User: What is the target, and where does the binder sit on it?

Model: The target is the bacterial protein XisI, and the site combines strands, short helical stretches and loops, with both acidic and hydrophobic side chains. All structures and binding effects here are computed, not measured.

User: Here is the target sequence: MDRIVHYQNLIKHFFESYTSIWMAPPQPPYDIMLAFDDHHRQYMMRELGWTESRRIHRTILHVVLKNDKIWIEEDMTEDGIATYFLEQGVPRNDIVLGFQHPSMRPFTEFAVE

The starting binder is this nanobody: QVQLQESGGGLVQAGGSLRLSCAASGSISSSQLMGWYRQAPGKEREFVAAITIKGDAGYADSVKGRFTISRDNAKNTVYLQMNSLKPEDTAVYYCAVQGIVSQAGDYWGQGTQVTVSS

Backbone model:
């Protein structure tokens, strides 16, 4: 299996599995929306809705495949999608914590880029 | 959960110095870092500096050579020494913890105002 296709499948599997957990009772008061774009290698999970007075529109997960690596641009999950990738055998050097400033990435255990 | 409390902001003339403090209640793991972000009115928050528990530090280019981040592990406190301050450094400064997850801004503290007059 092509490594990029393999990574795409891992990403989508996690997003779908995590959505099922999130939507389990007691359900959150807001919608969870998945957006998968295999052509542009972008994967997003968004929380959408309203409290009584505030708009909820935020990214829970944002993963990008670029330069044959998995870039995590946003991750608001409890345990981290990077933990899942490691458990699935993805090398640390193929994972970038994109939400961290580049000057700090050498100190993170994951790839710089 | 880690709780963060910032202090040390204030008004200072250009060329002056300030020292910010951020005390954390809770443990910071070796894979986590503490740092500072800042936000000026009408602008997005931007990275200033961060430091690991081992003392490895990183800085935004705009503050390199002027700001120094340090930590006191015994007090679980991170400091930002800001020297040669410029009006462009005027912002609310927020302490944050980052690790394997990015976490939204709801766990950044209330911030401390730094105002640099010309």
């Amino acid at each position: 299996m092509d490594r990029i296709v393999h990574y795409q499948n891992l990403i989508k599997h996690f997003f779908e599995s995590y959505t099922s957990i999130w939507m389990a009772p007691p359900q959150p008061p807001y919608d969870i929306m998945l957006a998968f774009d295999d052509h542009h290698r972008q994967y997003m999970m968004r929380e959408l809705g309203w409290t009584e007075s505030r708009r909820i529109h935020r990214t829970i997960l944002h993963v990008v495949l670029k330069n044959d690596k998995i870039w995590i641009e946003e991750d608001m999950t409890e345990d981290g999608i990077a933990t899942y990738f490691l458990e699935q055998g993805v090398p640390r050097n193929d994972i970038v914590l994109g939400f961290q400033h580049p000057s700090m990435r050498p100190f993170t255990e994951f790839a710089v880029e | 959960q880690v709780q963060l409390q910032e202090s040390g902001g204030g008004l200072v003339q250009a060329g002056g110095s300030l020292r910010l403090s951020c005390a954390a209640s809770g443990s910071i793991s070796s894979s986590q870092l503490m740092g500072w972000y800042r936000q000026a009115p009408g602008k997005e928050r931007e990275f200033v500096a961060a430091i690991t528990i081992k003392g490895d530090a990183g800085y935004a280019d705009s503050v390199k050579g002027r700001f120094t981040i340090s930590r006191d592990n015994a007090k679980n406190t991170v400091y930002l020494q800001m020297n040669s301050l410029k009006p462009e450094d005027t912002a609310v400064y927020y302490c944050a913890v980052q690790g394997i997850v990015s976490q939204a801004g709801d766990y950044w503290g209330q911030g401390t105002q730094v105002t640099v007059s010309s």

How do they meet?

Model: I number each chain sequentially, without an antibody scheme. The binder's L33 in CDR1, framework F47 and A50 in CDR2 surround target M104, while its T52 and D56 lie against target F107. CDR3 hydrogen-bonds to target E74, D75 and Q100.

User: If you tried D56I+Y59N+V101H+S102R in the binder, what would you anticipate?

Model: A large predicted decline from the start, our first reference. In CDR2, D56 rests on target F107 and Y59 grazes target H101 and S103. In CDR3, V101 lies against target D75, and S102 hydrogen-bonds to target E74 and D75. The mutant has no reliable pose, so no single replacement can be blamed.

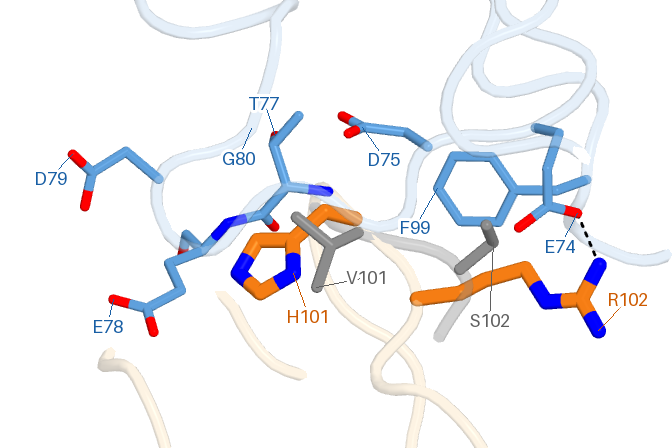
Binder V101H and S102R near target E74, D75 and F99, with old side chains gray, new ones orange and target residues blue. In every panel, a dashed line is a polar contact in that particular model; the discussion ignores those that don't recur across predictions.

User: Is L33I+A50Q+G58N+S102N predicted to bind worse than the reference?

Model: Yes, it is worse, and its placement is uncertain. L33, A50 and, more loosely, G58 in CDR2 all border target M104. Crowding that methionine with polar groups may hurt, as may disturbing the hydrogen bonds of binder S102.

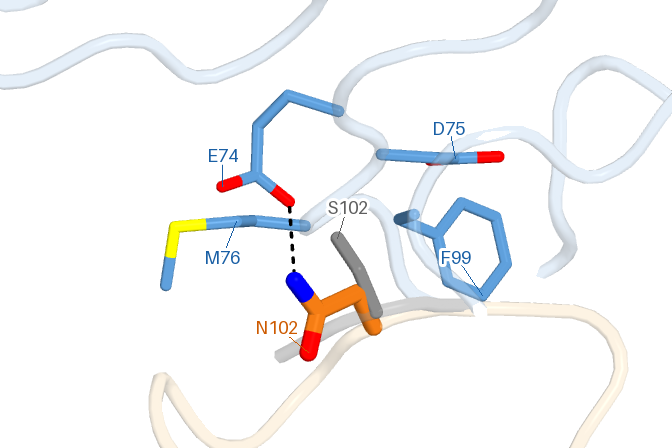
Binder S102N near target E74, D75, M76 and F99.

User: What consequence does S31D+A50P+G58M+S102Q have?

Model: Predicted binding becomes much weaker, with no dependable pose. S31 in CDR1 has no lasting contact to lose, so I suspect the replacements beside target M104 and D75, though none is isolated.

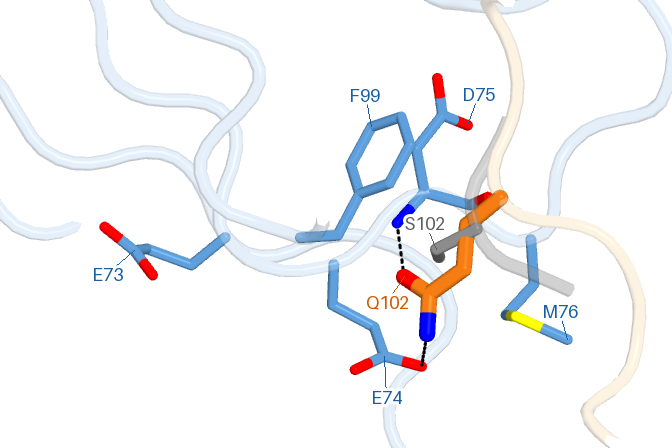
Binder S102Q near target E74, D75, M76 and F99.

User: What would you expect from Q98S?

Model: A large predicted improvement, making this mutant the reference. Q98 in CDR3 only brushes target F99 and Q100, and serine makes no stable contact, so the smaller residue probably lets the loop resettle. Binder I100 moves from target F110 to T108 and gains a backbone hydrogen bond to target Q100. Binder V101 moves from target D75 to F110, and binder S102 gives up target E74 and bonds to the T77 backbone. Binder Q103 now pairs with the backbone of target D75, and binder Y59 gains a backbone bond to target S103.

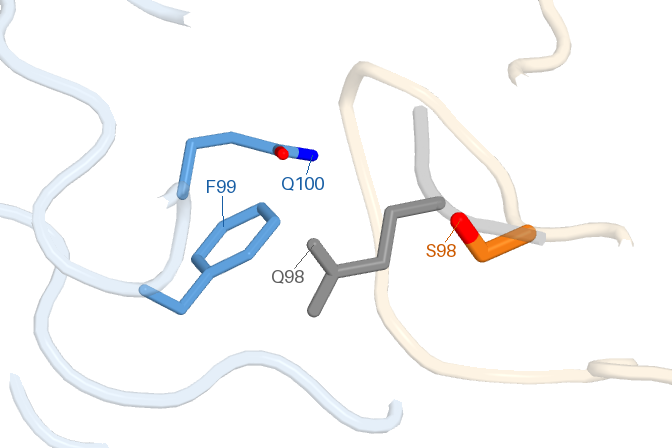
Binder Q98S near target F99 and Q100.

User: Is A57V+G58F+V101E+Q103H expected to be worse than the reference?

Model: Yes, much worse, and no convincing pose emerges. A57 and G58 in CDR2 skim target M104, leaving perhaps little room for bulk. In CDR3, V101E puts an acid where valine meets target F110, and Q103H replaces a residue fitted against target E74, M76 and F99. Any could contribute.

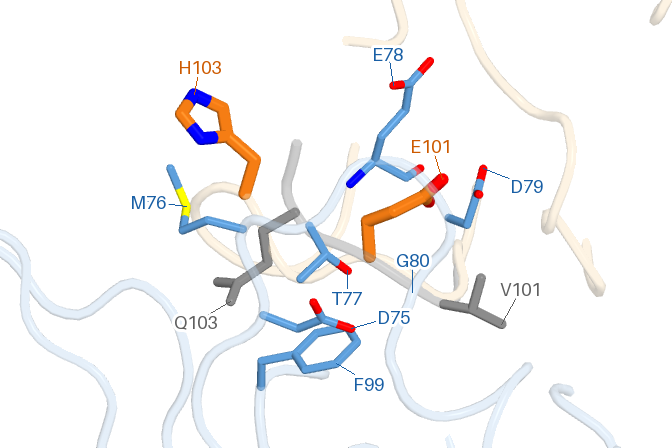
Binder V101E and Q103H near target D75, M76, E78 and F99.

User: What does A50W do to binding?

Model: Predicted binding becomes weaker. Alanine contacts only target M104, whereas tryptophan also reaches target F107 and hydrogen-bonds to target S103. However, binder F47 loses target M104, binder Y59 loses its bond to target S103, and binder V101 leaves target F110. The large ring seems to displace its neighbors.

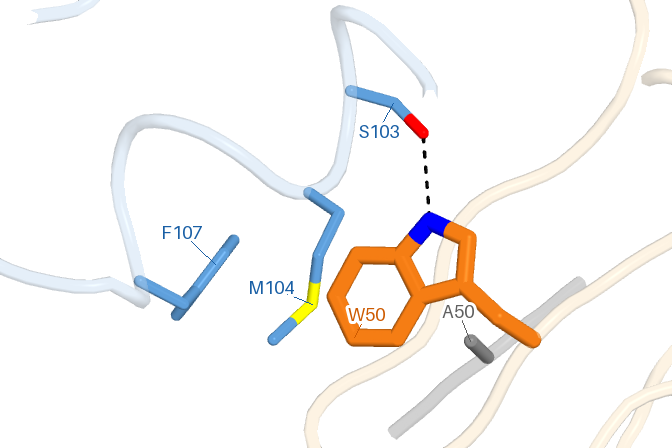
Binder A50W near target S103, M104 and F107.

User: What outcome would you anticipate for I100Y?

Model: A large predicted decline. This CDR3 isoleucine lies on target T108, with its backbone bonded to target Q100. Tyrosine instead meets target T83 and F110 and hydrogen-bonds to target R92. Binder V101 loses target F110 and binder S102 loses target T77, suggesting that the ring pulls the loop out of position.

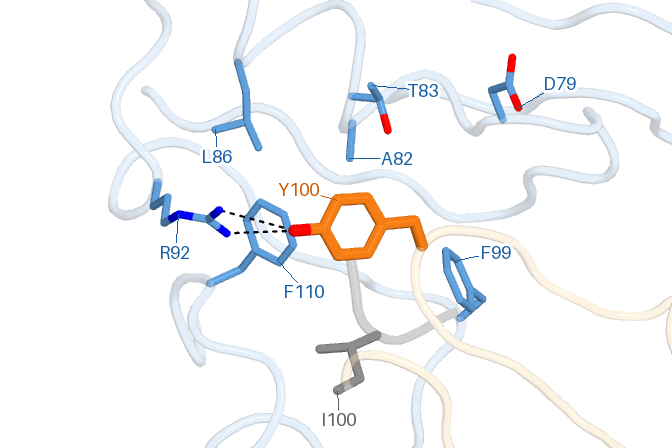
Binder I100Y near target T83, R92 and F110, with the old binder laid onto the new pose.

User: Is L33H+D56Q+Y59N+S102T predicted to be worse?

Model: No, it is about equivalent, and the reference stays. Histidine in CDR1 touches target M104 more lightly than leucine, but Q56 still rests on target F107. N59 keeps the bond to target S103, which uses the binder's backbone. T102 retains the bond to the target's T77 backbone and adds one to D75.

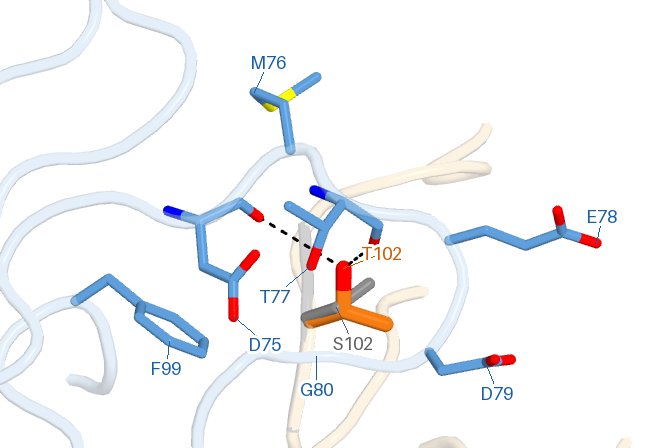
Binder S102T near target D75, M76 and T77.

User: What is the consequence of A50V+D56V+G58Q+I100D?

Model: Predicted binding becomes far weaker, and the mutant cannot be placed reliably. The CDR2 replacements alter the surface facing target M104 and F107, while I100D puts a charge where a hydrophobic side chain meets target T108. Their effects cannot be separated.

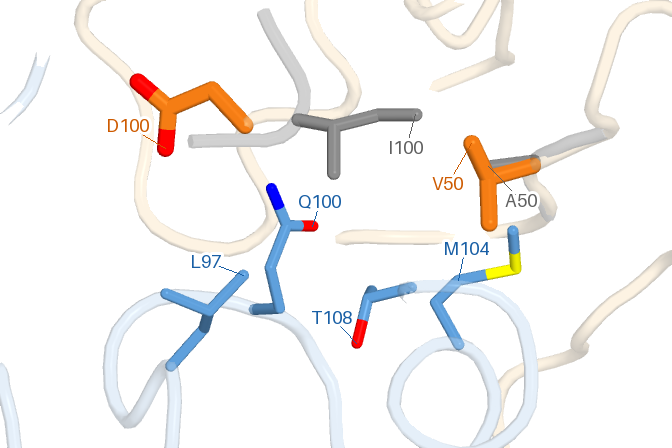
Binder I100D and A50V near target Q100, M104 and T108, with the mutant laid onto the earlier design's pose.

User: And if you tried V101I?

Model: Essentially no predicted change. The longer CDR3 side chain keeps target F110 and also reaches target A82, but the added contact brings no clear benefit.

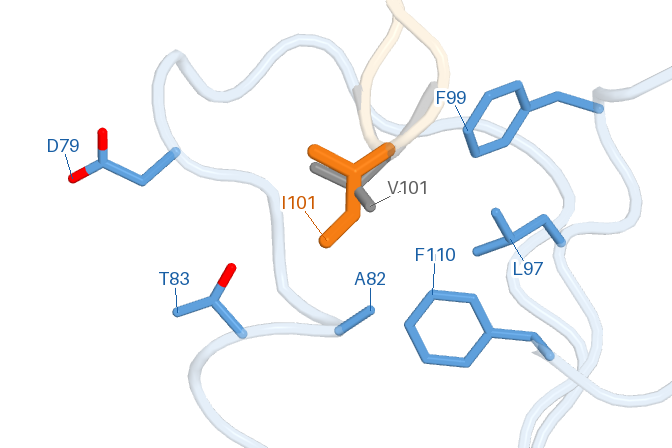
Binder V101I near target A82, F99 and F110.

User: Is L33F+D56I+A57G+A104L expected to bind worse?

Model: Yes, far worse, with no trustworthy pose. The replaced residues touch target M104 from CDR1, F107 from CDR2 and M76 from CDR3. An aromatic ring at binder position 33 might crowd the interface, but that is only a guess.

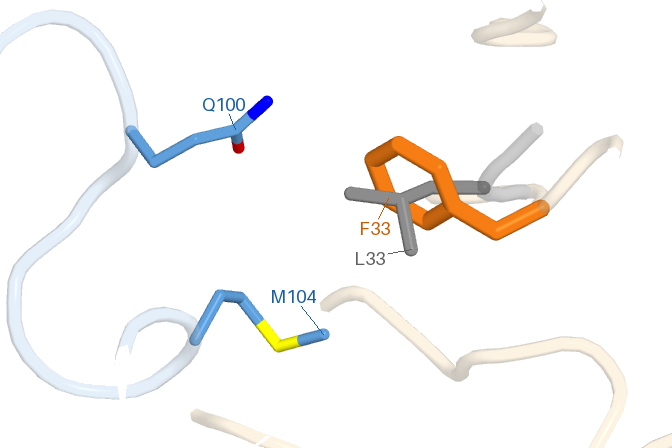
Binder L33F near target Q100 and M104, with the mutant laid onto the earlier design's pose.

User: What follows from A50W+A57Y+V101F+A104L?

Model: Predicted binding becomes weaker. Binder F101 covers target T108 and F110, and binder L104 extends from target M76 to T77 and E78, while Y57 finds no lasting partner. Binder I100 trades target T108 for M104. As with A50W alone, binder F47 and Y59 lose their holds on target M104 and S103, so tryptophan is a likely contributor.

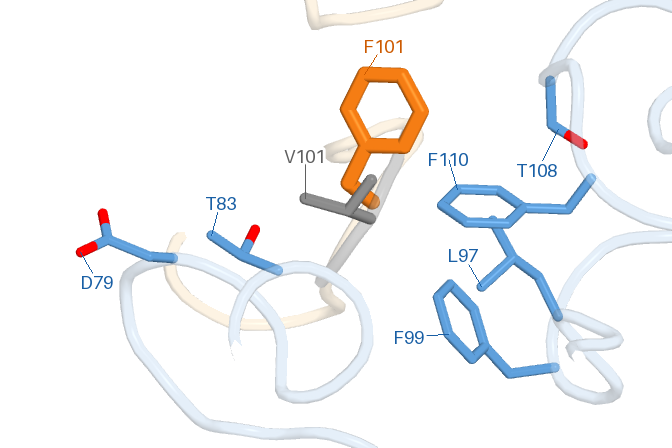
Binder V101F near target F99, T108 and F110.

User: What would you anticipate for G58E?

Model: A large predicted decline. The CDR2 glycine barely meets target S103 and M104, and glutamate lies against target F107. Binder Y59 loses its bond to target S103, and binder A104 leaves target M76. Glycine's small size or flexibility may let this segment sit close.

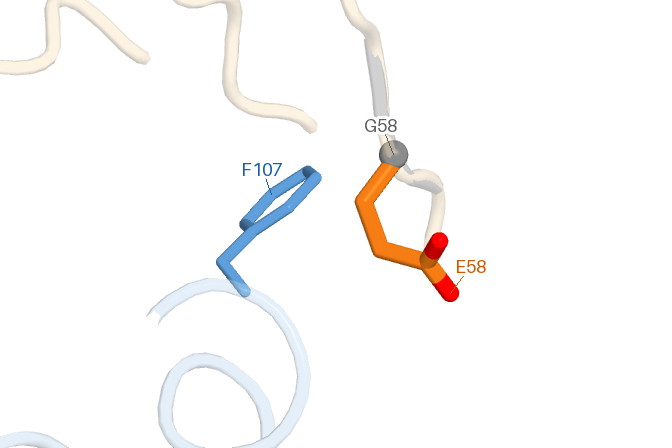
Binder G58E near target F107, with the old binder laid onto the new pose.

User: Is Q32N+G99R+V101I+S102T predicted to be worse?

Model: No, it is better, and it becomes the reference. In CDR3, R99 keeps glycine's backbone bond to target Q100 and adds a salt bridge to target E78 and a hydrogen bond to its backbone. I101 adds target A82, and T102 adds the backbone of target D75. Position 32 in CDR1 stays out of contact, and binder L33 loosens from target M104. Arginine suits this acidic loop and plausibly drives the gain, but it is never tried alone.

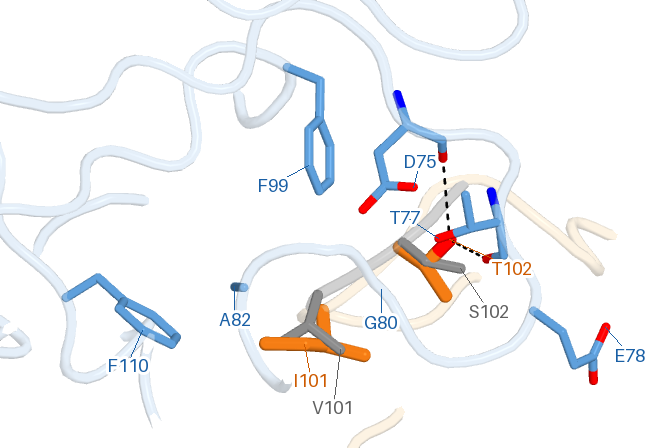
Binder V101I and S102T near target D75, T77, A82 and F110.

User: What consequence does A50P have?

Model: Predicted binding becomes much weaker. Proline rests on target M104 just as alanine does, so the contacts do not explain it. Proline lacks a backbone NH and may distort the strand leading into CDR2.

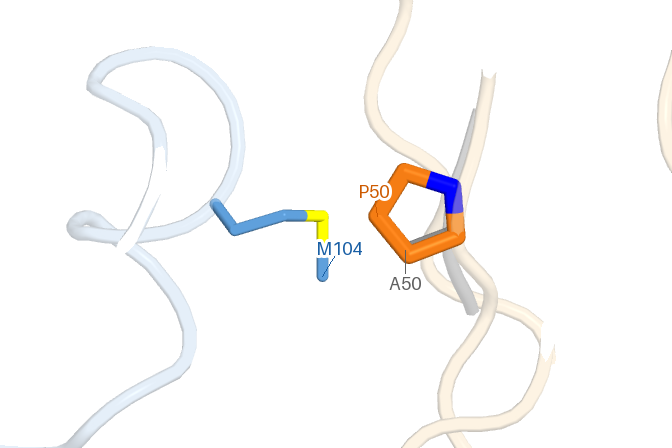
Binder A50P near target M104.

User: What would you expect of L33M?

Model: Essentially no predicted change. Leucine and methionine both just graze target Q100 and M104, so this CDR1 position appears to accept a flexible side chain of similar size.

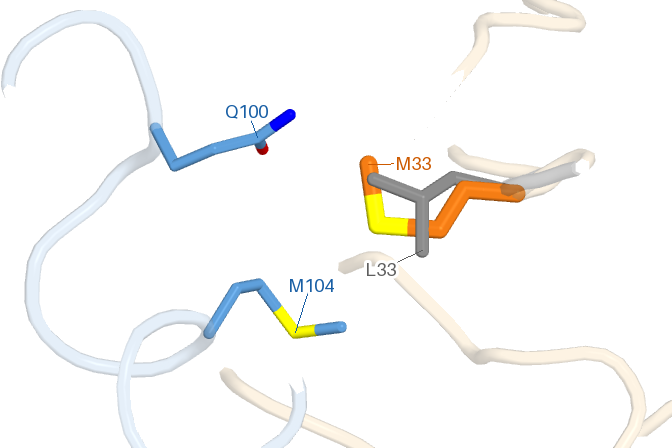
Binder L33M near target Q100 and M104.

User: Is L33Y predicted to be worse than the reference?

Model: Yes, much worse. Tyrosine presses on target Q100, which leucine only skims. Its bulk may disturb a residue that CDR3 hydrogen-bonds to, although no lost bond confirms this.

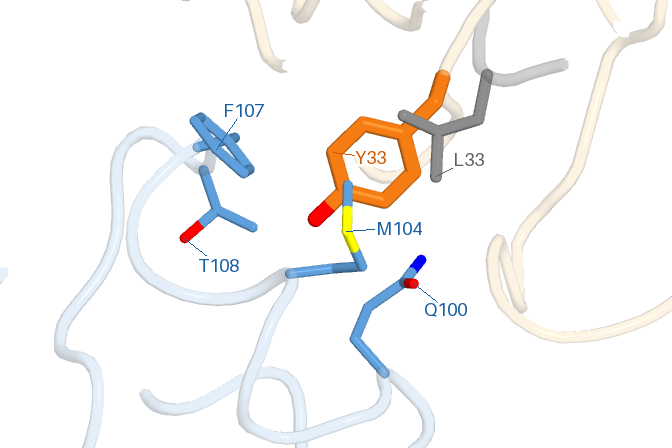
Binder L33Y near target Q100, M104 and F107.

User: What does I101N do?

Model: Predicted binding is about unchanged. Asparagine gives up isoleucine's packing on target A82 and F110 for glancing contacts, and binder R99 loses its backbone bond to target Q100. The contacts do not explain this tolerance, but a hydrophobic side chain seems optional here.

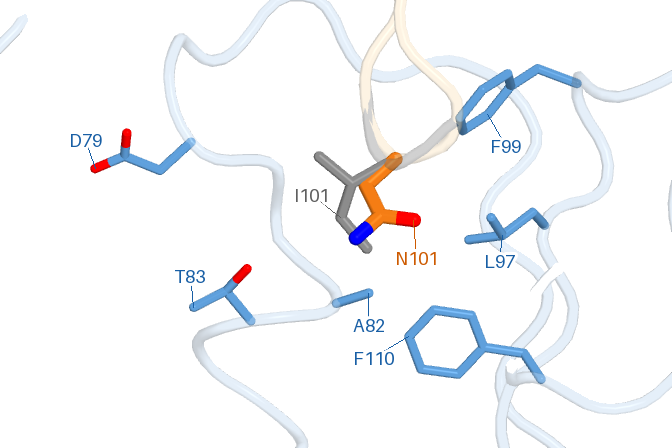
Binder I101N near target A82, L97, F99 and F110.

User: What would you anticipate for A104Y?

Model: Essentially no predicted change. This CDR3 alanine touches target M76, and tyrosine spreads onto target T77 and E78 as well. There appears to be room for bulk, but little reward.

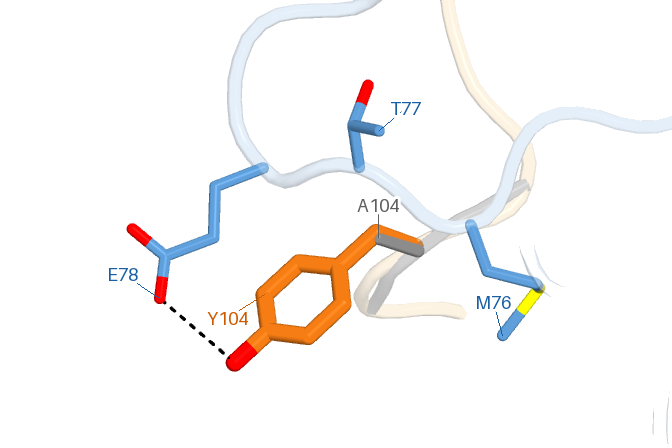
Binder A104Y near target M76, T77 and E78.

User: Which design is best overall?

Model: The one carrying Q32N+Q98S+G99R+V101I+S102T, which has a confident modelled interface and is predicted to bind far better than the start.

Its sequence is: QVQLQESGGGLVQAGGSLRLSCAASGSISSSNLMGWYRQAPGKEREFVAAITIKGDAGYADSVKGRFTISRDNAKNTVYLQMNSLKPEDTAVYYCAVSRIITQAGDYWGQGTQVTVSS

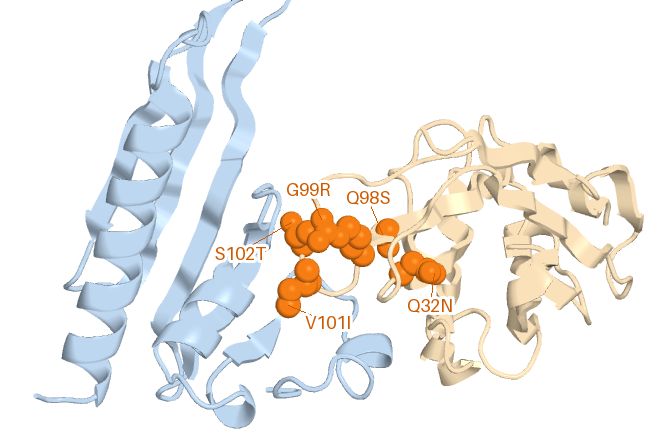
The final complex, with the target pale blue, the binder pale orange and side chains that differ from the start as orange spheres.

User: What does this target want from a binder?

Model: The predictions favor a CDR3 that hydrogen-bonds to the target's D75 and T77 backbone and to Q100. In the binder, that means a small serine at 98, isoleucine at 100 against target T108, serine or threonine at 102, and glutamine at 103 against target E74 and F99. Arginine at 99 probably helps by pairing with target E78.

Around target M104, S103 and F107, they favor keeping binder F47, a small A50, G58 and the backbone bond from position 59. Binder position 101 accepts valine, isoleucine or asparagine, 104 accepts alanine or tyrosine, and 33 accepts leucine or methionine.

They disfavor tryptophan or proline at binder position 50, glutamate at 58, and tyrosine at 33 or 100. Extra contacts are not expected to help when they cost the existing fit.